Researcher: The target is acyl carrier protein from an unclassified Shewanella: MTINDVTNFIIDYVRQHLEDDSQIIDENCNFVSTGYLDSFAILSLIMTLESQYEIKFAPSELAESELQVIGNLAQVVVNKIAGRD

The starting design is a 93-residue minibinder: SPSSELSSEEAFIEFLVQFMPDRERSVDRFVRDVGKNPPERIAVFIAEIEPLIERVEEILRSPELSPEKRRALRRLRRNLRAIVRLLRRKLRQ

In silico complex, binder last:
């Protein structure tokens, strides 16, 4: 499982929640500050990642602004898959 | 380490309130997206949401809440309860 695989998974998730396909979505996108995902879409994303990759997020992590950027979230997922915090 | 006096769950609940949509369409979309999973996964999702509801109810028992924060927490509780109810309905189908 590579960082690129996870990043693309999250990009696809975010794109599925947008009806406007003119938006550029890449690893630098903050899906919160852009307004692309609301709280329930974010909760769904986290639950989907936990299910897809058999990992767990602590509540404190979910509130951290750095996890709101796709590439940073993807790196945390990769680290959790490898067994790192 | 945390810089806040709030518990980790309280910090997450405040995050959810901050970016909570004004419209209930987001509940239906959440249920549609999550409802695509196998029943055992849907049951896990319900089990993860129910403690959040209990925590919101605990926070709502505080007399120290501003009227605005109390209103927002009640709306969050309503939406989370709706999510659980609709997901349970999918399990029965």
């Amino acid at each position: 499982m590579t960082i690129n695989d996870v990043t693309n998974f999250i990009i696809d998730y975010v794109r599925q929640h947008l009806e406007d396909d003119s938006q550029i979505i890449d690893e630098n996108c903050n899906f919160v500050s852009t307004g692309y995902l609301d709280s329930f879409a974010i909760l769904s994303l986290i639950m989907t990642l936990e299910s897809q990759y058999e990992i767990k997020f602590a509540p404190s992590e979910l509130a951290e602004s750095e996890l709101q950027v796709i590439g940073n979230l993807a790196q945390v997922v990769v680290n959790k898959i490898a067994g790192r915090d | 380490s945390p810089s806040s006096e709030l518990s980790s769950e309280e910090a997450f609940i405040e995050f959810l309130v901050q970016f909570m949509p004004d419209r209930e369409r987001s509940v239906d979309r959440f249920v549609r997206d999550v409802g695509k999973n196998p029943p055992e996964r849907i049951a896990v999702f319900i089990a993860e949401i129910e403690p959040l509801i209990e925590r919101v109810e605990e926070i709502l028992r505080s007399p120290e809440l501003s009227p605005e924060k109390r209103r927002a927490l009640r709306r969050l509780r309503r939406n989370l309860r709706a999510i659980v109810r609709l997901l349970r309905r999918k399990l029965r189908q």

How does it sit?

Modeller: Every structure and binding effect discussed here is computed, not measured. On binder helix 1, F12 lies against target P59 and L62, F15 against target V32, I42 and A63, and the F19 backbone hydrogen-bonds to target S39. On helix 2, binder R29 and D33 meet target H17, while binder F30 rests on target F40, L43, S44 and M47. Helix 3 covers target M47, and helix 4 reaches target F40. This design is our first baseline.

Researcher: True or false: the mutations F19I and L80H make it a weaker binder.

Modeller: True, it is predicted to be far weaker. Binder F19 lies against target V32 and S39, while L80, on binder helix 4, only grazes target F40. The variant cannot be placed reliably, so its contacts are unknown. Branched isoleucine may fit poorly, or polar histidine may disturb the binder's own packing.

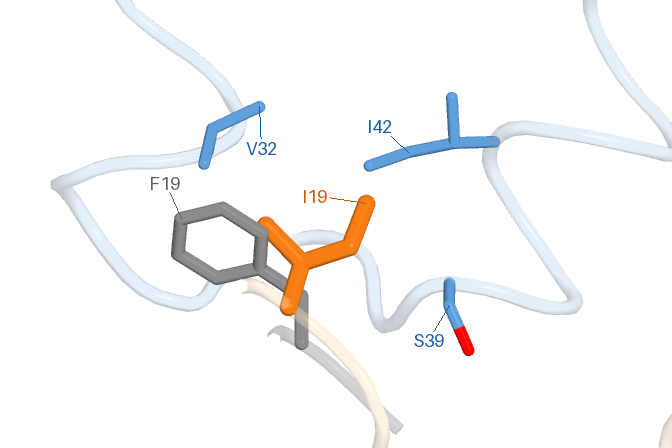
F19I beside target V32, S39 and I42, with the old side chain gray, the new one orange and target residues blue. Each close-up shows one of several predicted models, with close polar atoms joined by dashes; the text follows the consensus of the predictions, so the two can differ.

Researcher: After E48D and I83T, how well does it bind?

Modeller: Probably much less well. On binder helix 3, D48 gains a salt bridge to target K56 but stays near the like charge of target E50. On helix 4, threonine nearly loses the isoleucine's contact with target F40. Binder V27 picks up that ring, while binder M20 loses its backbone hydrogen bond to target S39. The losses may outweigh the new charge pair.

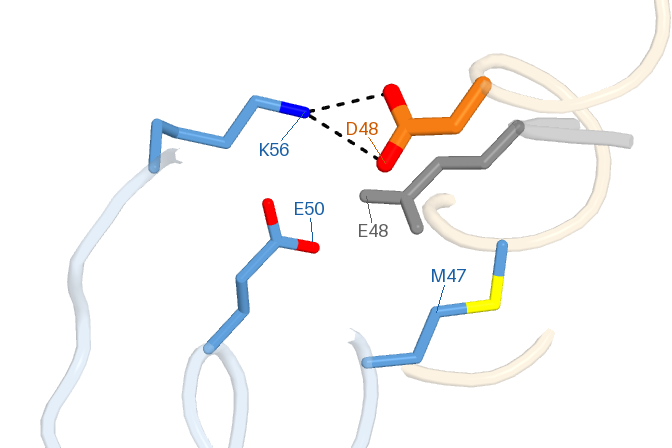
E48D with target M47, E50 and K56.

Researcher: What happens to binding if we go with R29D and L76V?

Modeller: Predicted binding gets much weaker. Binder R29 hydrogen-bonds to the backbone of target Q16 and leans on target H17, and binder L76 touches target F40. No dependable arrangement emerges for the variant. Aspartate lacks arginine's reach and hydrogen-bond donors, and valine is shorter than leucine, so either could be responsible.

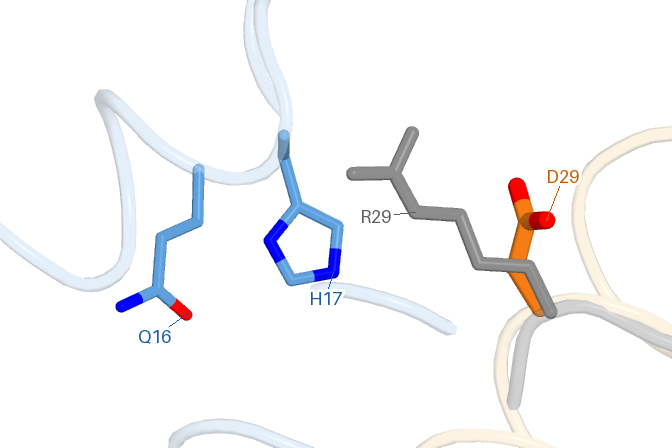
R29D laid onto the earlier design's pose, near target Q16 and H17.

Researcher: Frankly, are D33E and N37F bad news for binding?

Modeller: No, good news: predicted binding rises, and both enter the baseline. Binder D33 hydrogen-bonds to target H17; the longer glutamate also reaches target Y13 and S44. In the loop after helix 2, binder N37 hardly meets target S51, whereas phenylalanine lies across target M47, T48 and S51. Binder R41 trades target S51 for a salt bridge to target E50, though binder L16 and M20 lose some contact with target S39. Longer polar reach and more buried surface could both help.

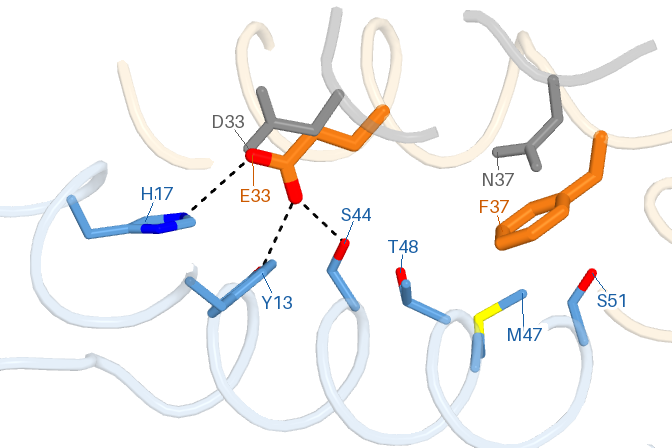
D33E and N37F with target Y13, H17, S44, M47, T48 and S51.

Researcher: True or false: F19A with M20E weakens binding.

Modeller: False; modelled binding barely shifts, and the baseline stays. Binder A19 gives up target V32 and the backbone hydrogen bonds to target S39, sitting against target D38 and S39. In the adjoining binder loop, residue 20 makes only glancing contact before and after. The F19 ring seems dispensable here, which points the first trial's loss toward L80H or isoleucine's shape.

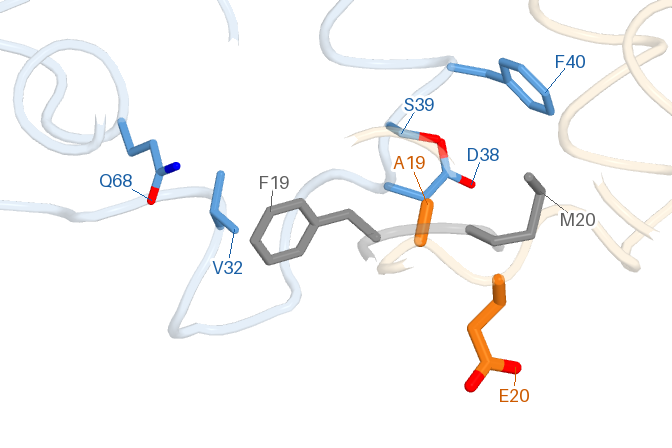
F19A and M20E with target V32, D38, S39, F40 and Q68.

Researcher: With F12V and M20E, how well does it bind?

Modeller: Probably about as well as before, so neither is kept. Binder V12 loses target L43 but still touches target P59 and L62, and binder E20 now rests on target F40. A smaller hydrophobic side chain appears adequate at position 12.

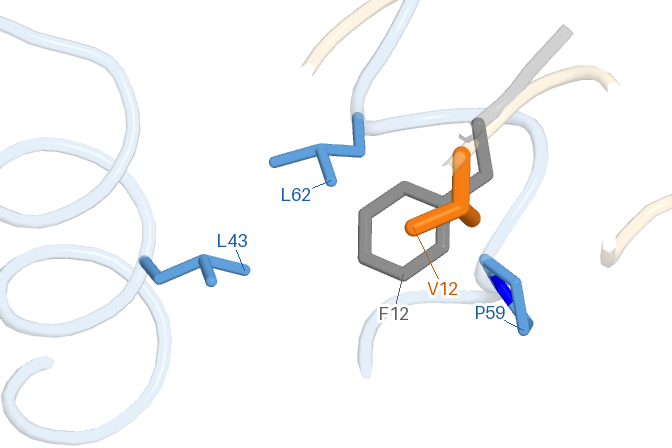
F12V with target L43, P59 and L62.

Researcher: What happens with D22G and F45S?

Modeller: Predicted binding improves, and both join the baseline. Binder loop residue 22 has no stable target contact in either form. On helix 3, serine keeps target M47 but loses target L43. Elsewhere, binder F15 gains target V32, and binder L16 and M20 regain their contacts with target S39, while the binder R41 salt bridge goes. The local contacts don't explain the gain; a more flexible loop or reduced bulk may let helix 1 settle better.

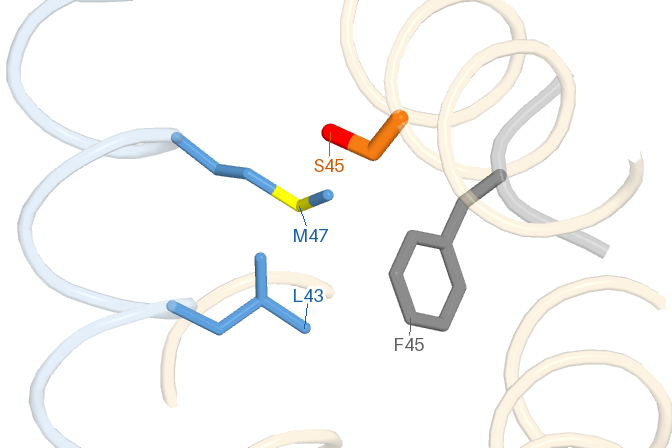
F45S with target L43 and M47.

Researcher: Are R29T and L80F bad news for binding?

Modeller: Yes, predicted binding suffers badly. Binder R29 hydrogen-bonds to target H17 and the Q16 backbone, which threonine is probably too short to reach. Binder L80 only brushes target F40, but phenylalanine might crowd the binder's fold. With no trustworthy pose for the variant, both remain guesses.

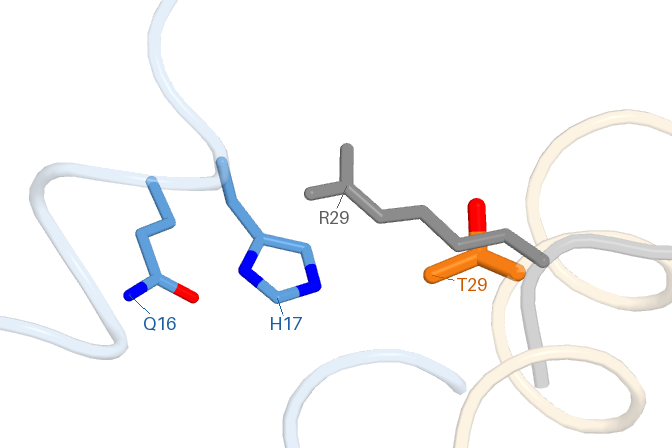
R29T with target Q16 and H17.

Researcher: True or false: F12V with I49L makes a weaker binder.

Modeller: False; computed binding hardly moves, and the baseline stands. Binder F12 touches target L43, L62 and A63, while valine touches target P59 and L62. On helix 3, leucine covers target M47 as isoleucine does. Binder M20 loses its hydrogen bond to target S39, but keeping both sites hydrophobic seems sufficient.

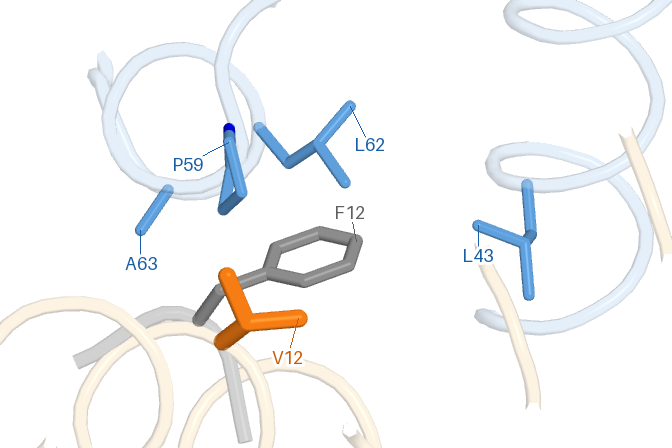
F12V with target L43, P59, L62 and A63.

Researcher: After F30G and S45W, how well does it bind?

Modeller: Probably far less well. Glycine removes the binder ring that spans target F40, L43, S44 and M47, and may loosen helix 2. Tryptophan adds considerable bulk where binder S45 meets target M47. The variant finds no convincing placement, which could reflect a cavity, crowding or both.

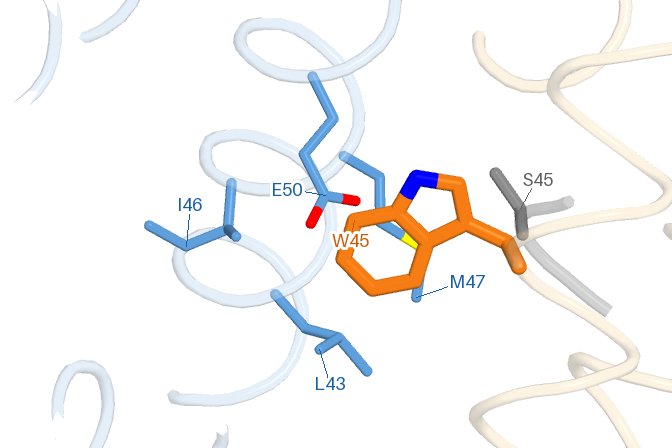
S45W laid onto the earlier design's pose, near target L43, I46, M47 and E50.

Researcher: What happens if we go with F30H and R41A?

Modeller: Binding is predicted to get much weaker. Histidine keeps a ring at binder position 30, but a smaller, more polar one that probably suits target F40, L43 and M47 poorly. Alanine also removes the long helix 3 side chain that touches target S51. The new contacts are too uncertain to read, so neither mutation takes sole blame.

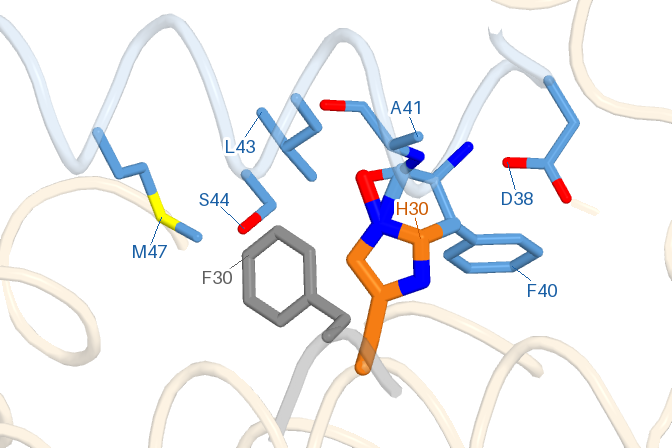
F30H with target D38, F40, A41, L43, S44 and M47.

Researcher: Plainly, are E33T and R41Q bad news?

Modeller: No, the prediction is neutral, and neither is carried forward. Binder T33 rests on target S44, without glutamate's hydrogen bonds to target Y13 and S44. Binder Q41 still touches target S51, and binder V34 gains target S44 and M47. Those hydrogen bonds thus look replaceable. That hints that N37F mattered more in the earlier gain, though no trial isolates it.

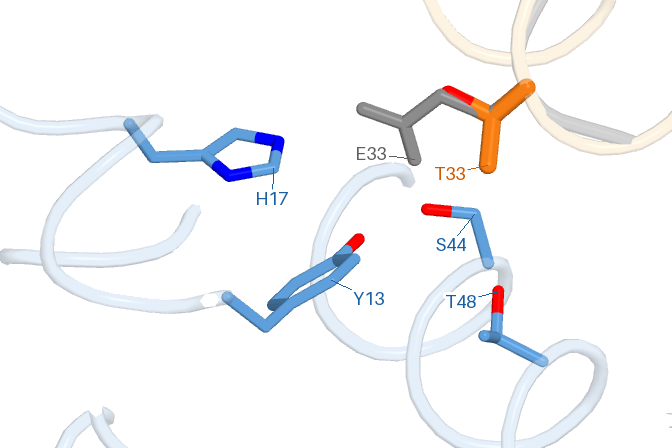
E33T with target Y13, H17, S44 and T48.

Researcher: True or false: F15L and F37L weaken binding.

Modeller: True, it becomes far weaker in the prediction. Binder F15 sits against target V32 and I42, whereas leucine merely skims target V32, L62 and Q68. Binder F37 covers target M47, T48 and S51, whereas leucine only grazes M47 and S51. Binder L16 gains target L43, apparently too little to compensate. Leucine is hydrophobic but seems to lack the ring's reach at one or both sites.

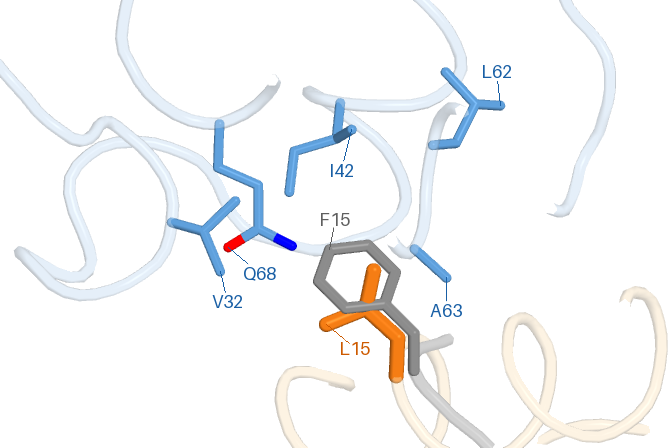
F15L with target V32, I42, L62, A63 and Q68.

Researcher: After P21E and L80V, how well does it bind?

Modeller: Probably much less well. Binder P21, in the loop after helix 1, nestles against target D38 and F40, and the variant has no reliable pose. Glutamate would remove proline's rigidity and bring negative charge near target D38. Binder L80 scarcely meets target F40, yet every trial changing it fares badly, so it may support the fold, though it never changes alone.

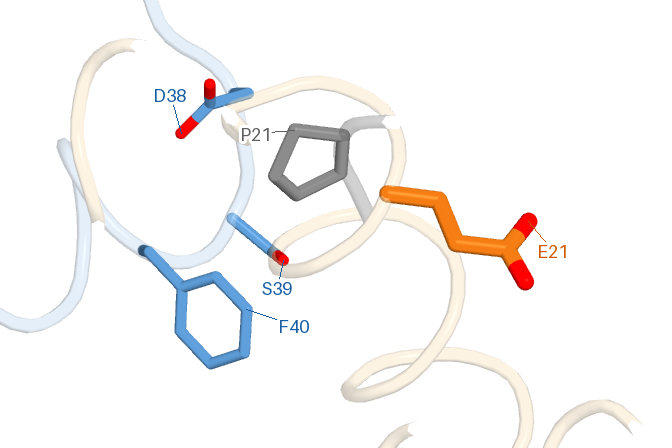
P21E laid onto the earlier design's pose, near target D38, S39 and F40.

Researcher: What happens to binding with F30W and E48N?

Modeller: Modelled binding falls sharply. Asparagine should ease the repulsion between binder E48 and target E50, yet the variant cannot be positioned with confidence. Tryptophan may be too large for the space binder F30 fills among target F40, L43, S44 and M47. Still, both trials replacing binder E48 fare badly, so that mutation may contribute.

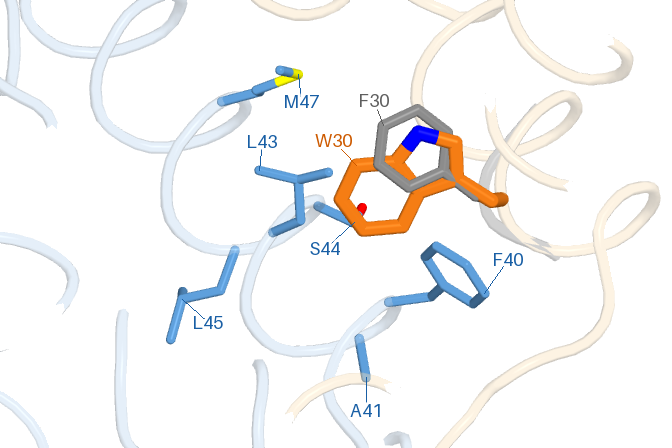
F30W laid onto the earlier design's pose, near target F40, A41, L43, S44, L45 and M47.

Researcher: Is F15M with F37Y bad news for binding?

Modeller: Yes, binding is expected to suffer greatly. Binder M15 keeps target I42 but loses target V32. Binder Y37 stays on target M47 and S51 and hydrogen-bonds to the side chain and backbone of target T48, while binder E33 no longer rests against target Y13. New hydrogen bonds may not repay the cost of taking a hydroxyl out of water, or of losing the ring at position 15.

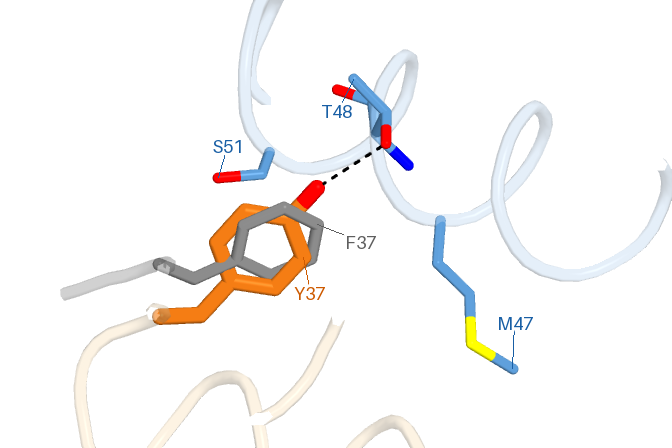
F37Y with target M47, T48 and S51.

Researcher: True or false: F12N and F15K make a weaker binder.

Modeller: True, predicted binding is far weaker. These helix 1 rings cover target L43, L62 and A63, and target V32 and I42, respectively. The variant yields no credible complex. An amide and a charged amine are probably poor partners for that nonpolar surface.

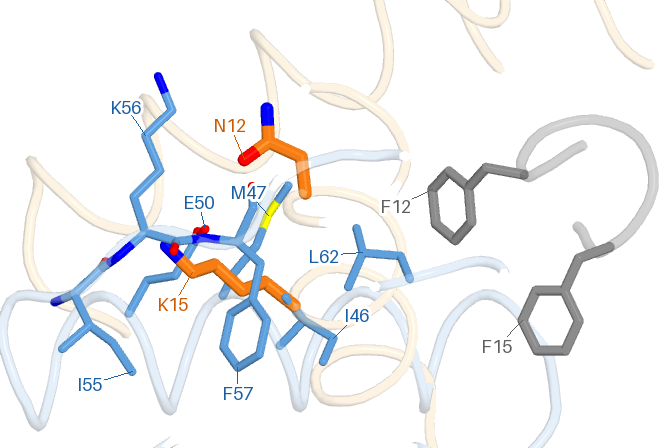
F12N and F15K laid onto the earlier design's pose, near target I46, M47, E50, I55, K56, F57 and L62.

Researcher: Which design comes out best?

Modeller: The one carrying D22G, D33E, N37F and F45S. It has a confidently modelled interface and is predicted to bind far better than the start. Its sequence is: SPSSELSSEEAFIEFLVQFMPGRERSVDRFVREVGKFPPERIAVSIAEIEPLIERVEEILRSPELSPEKRRALRRLRRNLRAIVRLLRRKLRQ

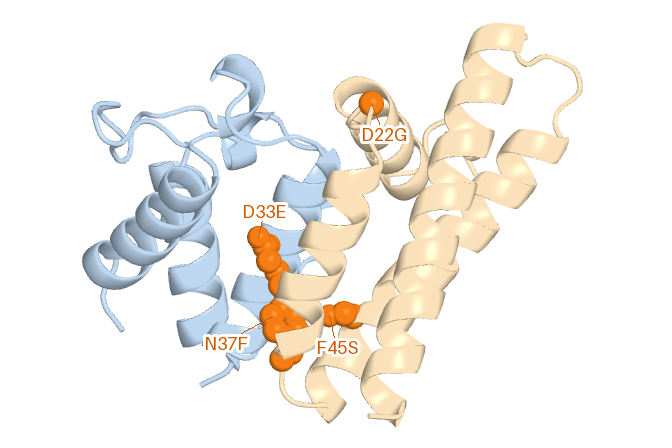
The whole final complex, with the target pale blue, the binder pale orange and side chains that differ from the start as orange spheres.

Researcher: What does this target want from a binder?

Modeller: The predictions favor closely fitted hydrophobic coverage, though paired mutations make each assignment an inference. They favor phenylalanine at binder position 30 against target F40, L43 and M47, at 15 against target V32 and I42, and at 37 against target M47, T48 and S51. They also favor keeping binder R29 by target Q16 and H17, and binder P21, L76, L80 and I83 around target F40.

Other binder positions are more forgiving: 12 accepts valine, 19 alanine, 33 threonine and 49 leucine, while glycine at 22 with serine at 45 is favored. The predictions argue against polar or charged replacements at 12 and 15 together, against resizing the rings at 15, 30 and 37, and against giving up hydrophobic packing for an extra salt bridge or hydrogen bond.